# Reshaping a nanobody against a bacterial ArsR-type protein

The surface our nanobody covers combines two strands with neighbouring helices and loops. It belongs to a bacterial HTH arsR-type domain-containing protein.

The target sequence: MDQPTVIKVTKALADPTRFGILQAIATHGEQCCGDLAKQFPITQATCSQHLKILAEASLVTMRREGQFNYYTFVPGTFESYQQALSESFINTGISTGSSHLS

The starting nanobody: QVQLQESGGGLVQAGGSLRLSCAVSGSISRIYAMGWYRQAPGKQREFVASINDNGRTVYRDSVKGRFTISRDNAKNTVYLQMNSLKPEDTAVYYCNAAAYSDSEGPIGMSYWGQGTQVTVSS

Structure prediction before any mutation:
Amino acid sequence: MDQPTVIKVTKALADPTRFGILQAIATHGEQCCGDLAKQFPITQATCSQHLKILAEASLVTMRREGQFNYYTFVPGTFESYQQALSESFINTGISTGSSHLS
Amino acid sequence: QVQLQESGGGLVQAGGSLRLSCAVSGSISRIYAMGWYRQAPGKQREFVASINDNGRTVYRDSVKGRFTISRDNAKNTVYLQMNSLKPEDTAVYYCNAAAYSDSEGPIGMSYWGQGTQVTVSS
């Protein structure tokens, strides 16, 4: 993962509500914007904007079904991000499977 | 239209092995990740394993060391080798593909298979 992409993911994670939305998707599987908006003190429009930011950072993928958008967590993006940070600051140089996505 | 077809499910004794396959057909390009999810009766669908386009893998902790995901990029096919199977691995296994769409800009799109049943008897 190159540095511009690392910065994009970092910015996507740097909001407490957006971080919580990502956790909900990673923990509970595919969810639509309407169901996510019920779990947080936000409007559907605000939730949709958070989901767009996550999707543009490749942290989630989208599936359209009728008038609904469904979002799925992308574990590979998060693993690549962790590895890039480790290589930049800890110099582990080791590709590992992530245990954080279960 | 894009279709994902799972195969290789079935009934197996505890400690046994199965190999699942998932082939992508139709007009899909720019696949950057493929993976497997599972859903047991009365439970939410859960992540099992994924592999990205450069071969990096991620596993759920409970399957790490027992399951191996691999990909044939030429065939747009992903495999899940499941060894040392346990009754708690019993579920419907779903294939997932993540691909970029020109109509959605830089947003990745998710595609799902219909599922294949894996049953592990004690």

Numbering runs sequentially along each chain, without an antibody scheme. Every structure, and every verdict on whether binding strengthens, weakens or holds, comes from computation rather than measurement.

At the outset, the binder's CDR3 pairs its backbone with target M62, while CDR2 reaches the helix carrying target E79 and Q83. We compare each design with the best design so far.

## S50->E + I107->W

Predicted affinity falls sharply with S50->E + I107->W. In CDR2, S50 grazes target P75 and G76, and in CDR3, I107 rests on target A55. The new charge or the bulky ring may fit poorly, but no reliable pose emerges to tell us.

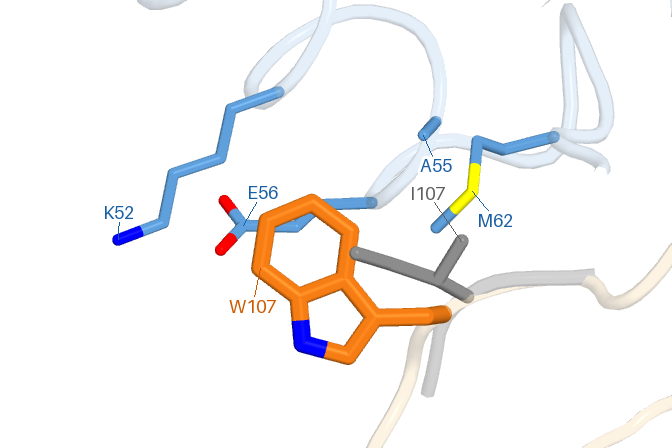
I107->W beside target K52, A55, E56 and M62, with the old side chain gray, the new one orange and target residues blue. Dashes in these pictures mark polar contacts in a single prediction; some don't hold up in repeat predictions, and the text doesn't count them.

## Y32->G + N52->D

Y32->G + N52->D is predicted to bind much more weakly, and its placement is uncertain. CDR1's Y32 brushes target T61 and V74, and CDR2's N52 brushes target S80. Such light contacts do not explain so large a drop.

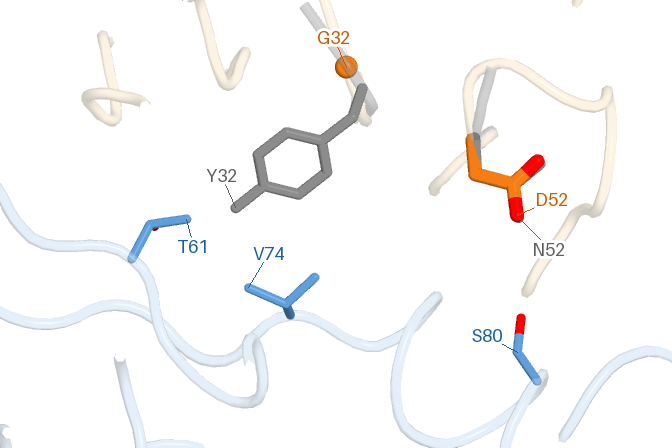
Y32->G + N52->D, laid onto the earlier pose, near target T61, V74 and S80.

## G108->L + S110->P

With G108->L + S110->P, predicted affinity drops steeply and the pose is unresolved. Both original CDR3 residues make backbone hydrogen bonds with target M62, and S110 also bonds to target T61. Proline lacks an amide hydrogen, so it plausibly disrupts this pairing.

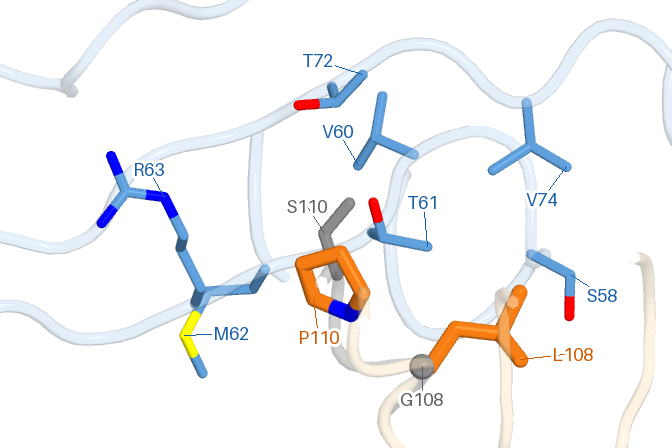
G108->L + S110->P along target V60, T61, M62 and R63.

## R56->H + A98->S

R56->H + A98->S lowers predicted affinity. CDR2's R56 hydrogen-bonds to target Q83, while CDR3's A98 only skims target T61. The shorter histidine might not reach Q83, though without a dependable pose that remains a guess.

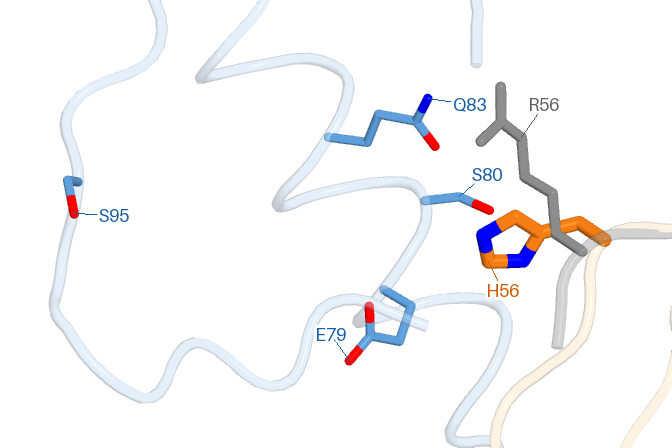
R56->H near target E79, S80 and Q83.

## R56->L + G108->L

R56->L + G108->L is predicted to bind more tightly and becomes the best design so far. L56 trades the bond to target Q83 for packing against target E79 and S80. L108 keeps the backbone bond to target M62 and adds a side chain against target S58 and T61. Elsewhere, binder Y32 gains a hydrogen bond to target T77.

Even polar residues offer carbon surfaces to cover, so both leucines may help. Since leucine is tolerated at 108 here, proline looks the likelier problem in the earlier pair.

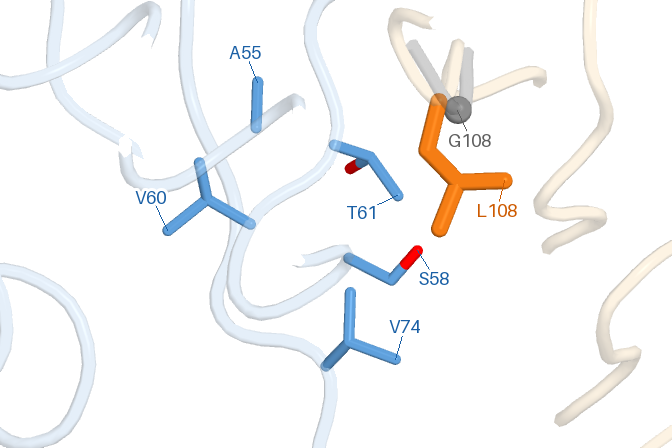
G108->L beside target A55, S58, V60 and T61.

## Y32->S + Y100->N

Predicted affinity falls with Y32->S + Y100->N. The tyrosines hydrogen-bond to target T77 and S58, respectively, and neither replacement keeps a stable contact. Serine and asparagine can form such bonds too, but probably lack the reach.

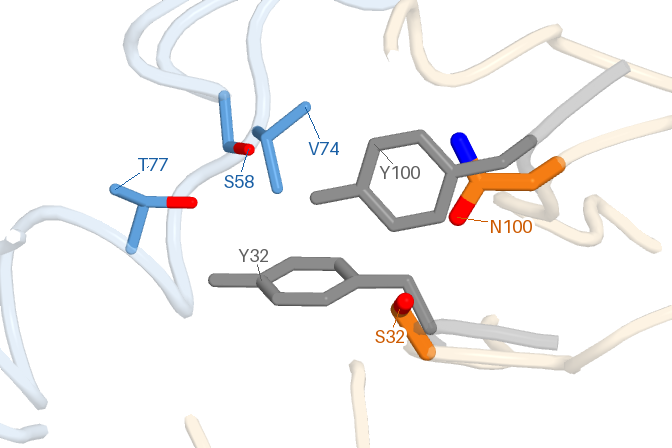
Y32->S + Y100->N near target S58, V74 and T77.

## Y32->K + M109->F

Y32->K + M109->F is expected to bind more weakly. In CDR3, F109 retains methionine's packing on target M62 and extends to target R64. However, K32 loses the bond to target T77, and binder Y100 lets go of target S58. Those losses may outweigh the added packing.

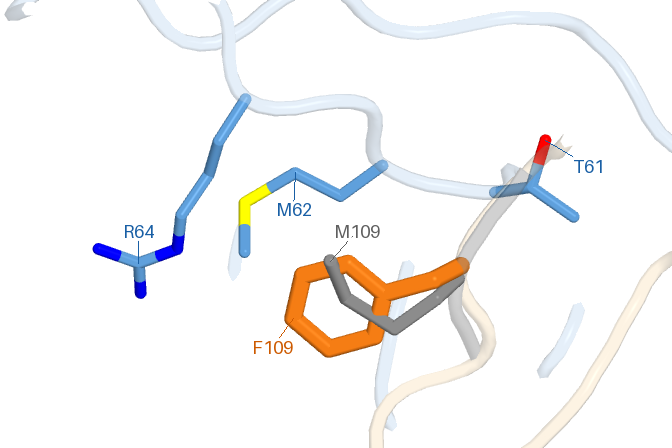
M109->F beside target T61, M62 and R64.

## V58->S + L108->D

For V58->S + L108->D, predicted affinity plunges, and no trustworthy pose remains. CDR2's V58 lies against target P75 and E79, and L108 against target S58 and T61. Both substitutions remove nonpolar surface, and burying aspartate's charge could cost more still.

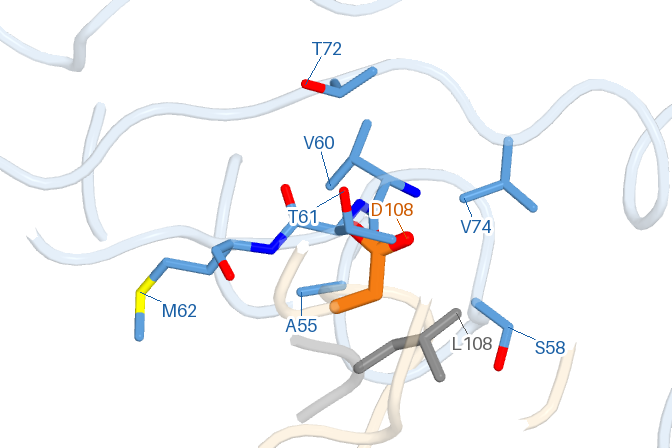
L108->D, laid onto the earlier pose, near target S58, V60, T61 and M62.

## P106->V + L108->M

P106->V + L108->M is predicted to bind far more weakly. In CDR3, V106 packs against target E56, which proline only grazes, and M108 preserves leucine's contacts. The contacts leave this fall unexplained, although both substitutions could make the loop more flexible.

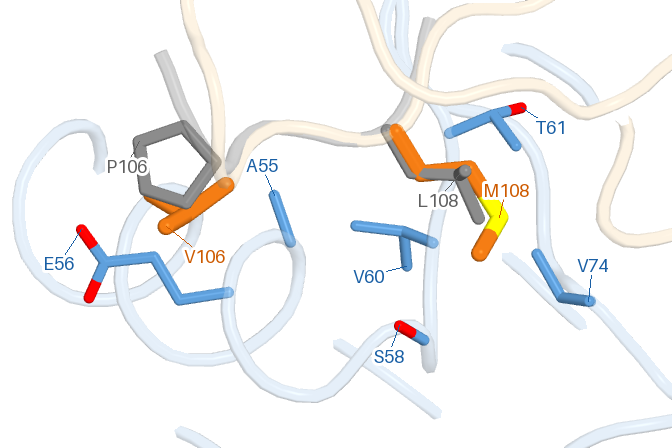
P106->V + L108->M near target A55, E56, S58 and T61.

## L56->R + E104->Y

L56->R + E104->Y brings a large fall in predicted affinity. R56 lies against target Q83 in place of E79 and S80. CDR3's E104 gives up its salt bridge with target R64, the tyrosine settling on target M62, and binder I107 leaves target A55. Either substitution could be responsible.

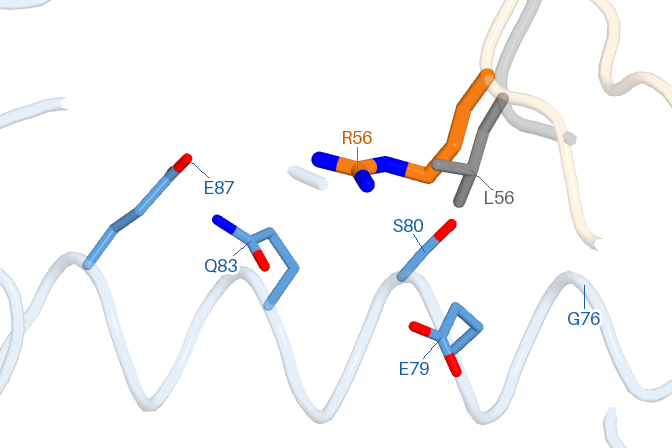
L56->R near target E79, S80 and Q83.

## N52->L + M109->D

Predicted affinity rises with N52->L + M109->D, and we carry both forward. L52 packs against target G76, which asparagine hardly reaches, while D109 largely gives up methionine's contact with target M62. Binder Y37 engages target T72 and F73, and the backbone of binder P106 bonds to target S58.

Meanwhile, binder Y100 loses its hydrogen bond and E104 its salt bridge. Leucine covering an exposed glycine is a plausible benefit, but we cannot separate it from these rearrangements.

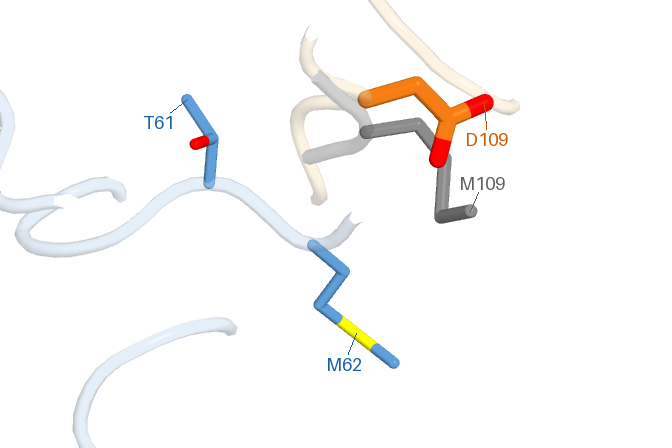
M109->D beside target T61 and M62.

## Y59->H + S110->W

Y59->H + S110->W is predicted to bind much more weakly, with no convincing pose. CDR2's Y59 has no lasting target contact, whereas S110 sits against target T61 and pairs with the backbone of target M62. Crowding by tryptophan seems the likelier cause.

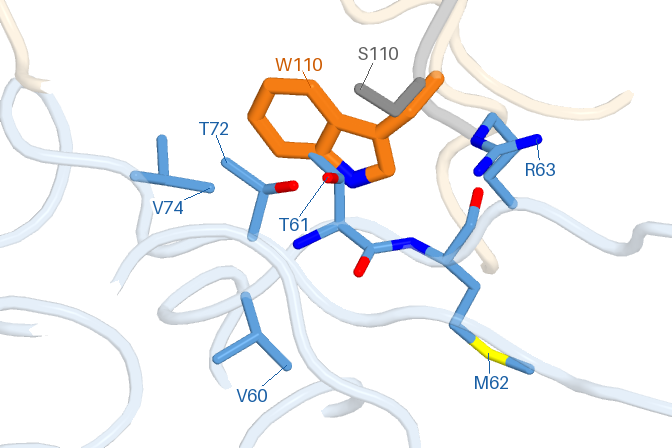
S110->W, laid onto the earlier pose, near target T61, M62 and R63.

## P106->R + I107->F

With P106->R + I107->F, predicted affinity declines. F107 extends isoleucine's contact with target A55 and E56 to target K52 and M62. But R106 loses proline's contacts with target E56 and S58 and brings a positive charge near target K8. Repulsion and a looser loop may outweigh the broader packing.

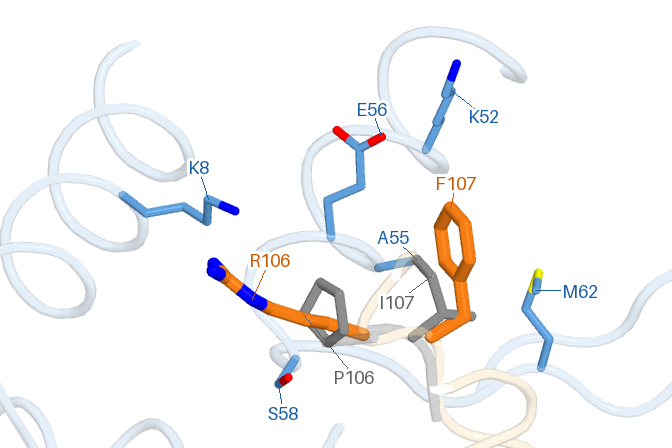
P106->R + I107->F near target K8, K52, A55 and E56.

## Y32->G + T57->V

Y32->G + T57->V sends predicted affinity far down and leaves the pose in doubt. CDR2's T57 makes no consistent target contact, but Y32 packs on target V74 and bonds to target T77. Glycine has no side chain to do either, which points toward position 32.

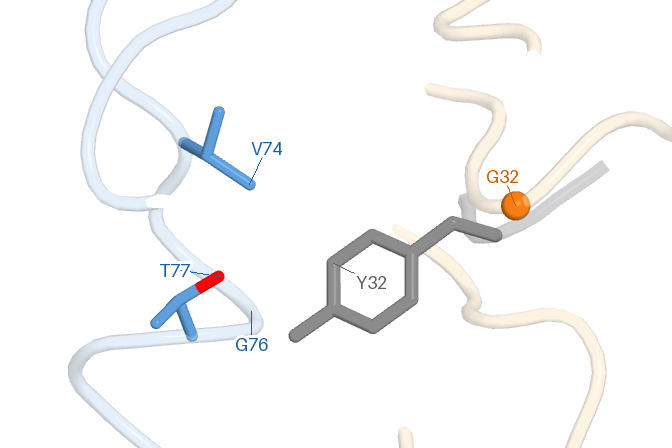
Y32->G near target V74, G76 and T77.

## L56->R + D109->M + S110->A

L56->R + D109->M + S110->A is predicted to bind more weakly. R56 forms a salt bridge with target E79 but loses leucine's packing there and on target S80. M109 returns to target M62, and A110 keeps the backbone pairing while losing the hydrogen bond to target T61.

Binder Y100 and E104 recover their bonds, but binder V58, P106 and I107 each lose contact. A new salt bridge, then, does not guarantee a predicted gain.

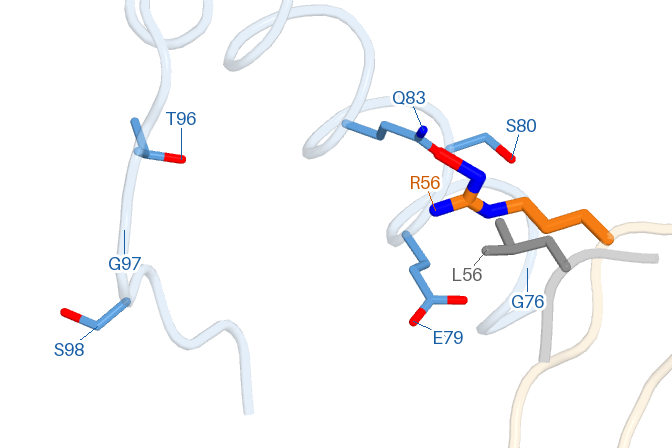
L56->R near target G76, E79, S80 and Q83.

## Y32->W + D109->M + S110->A

Y32->W + D109->M + S110->A raises predicted affinity, and we keep all three. W32 preserves the hydrogen bond to target T77 and trades packing on target V74 for a broad contact with target M1, T5, S58 and T77. M109 again covers target M62, and A110 holds the backbone pairing without serine's bond to target T61.

The pose shifts. Binder N54 bonds to target S80, and binder Y100 and E104 regain their partners, while framework Y37 and Q44 lose their contacts. The previous design shares the substitutions at 109 and 110, so the difference between the two lies in having W32 and L56 together.

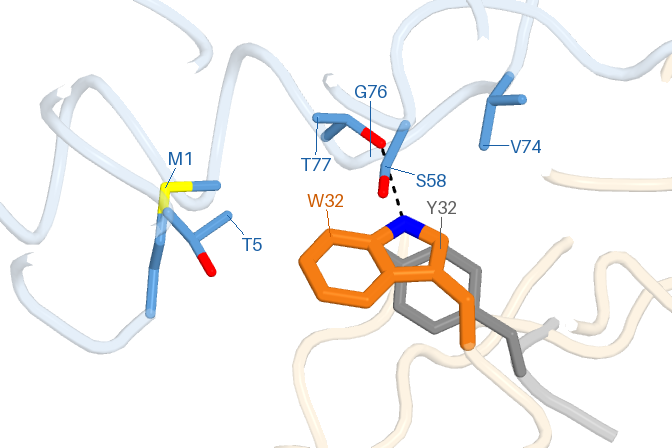
Y32->W among target M1, T5, S58 and T77.

## What this target wants from a binder

That last design is the best overall. It carries Y32->W + N52->L + R56->L + G108->L + S110->A, has a confidently modelled interface, and is predicted to bind far more tightly than the starting nanobody.

Its sequence: QVQLQESGGGLVQAGGSLRLSCAVSGSISRIWAMGWYRQAPGKQREFVASILDNGLTVYRDSVKGRFTISRDNAKNTVYLQMNSLKPEDTAVYYCNAAAYSDSEGPILMAYWGQGTQVTVSS

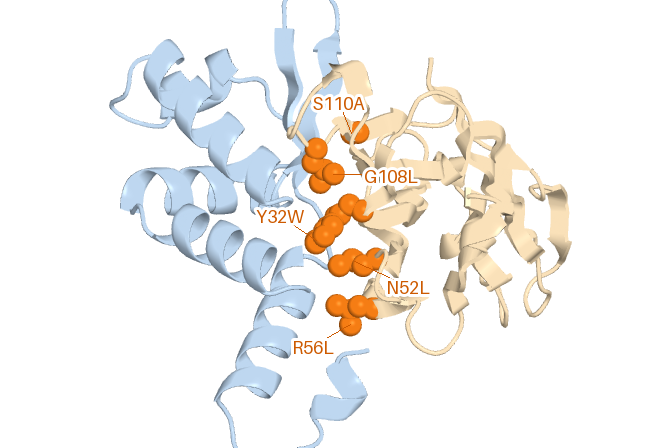
The final complex, with the target pale blue, the binder pale orange and side chains that differ from the start as orange spheres.

The predictions favor a CDR3 that pairs its backbone with target M62, with leucine at binder position 108 and a small serine or alanine at 110. Binder P106 and I107 cover the helix around target E56. Y100 and E104 add bonds to target S58 and R64, though one improved design does without them, and position 109 tolerates methionine or aspartate.

They also favor a large aromatic at binder position 32 that can hydrogen-bond to target T77, and leucines at 52 and 56 to cover target G76, E79 and S80.

They argue against small or charged residues at binder position 32, proline or tryptophan at 110, aspartate at 108, and replacing P106 or L56. Because substitutions always come in combination here, each of these preferences remains an inference.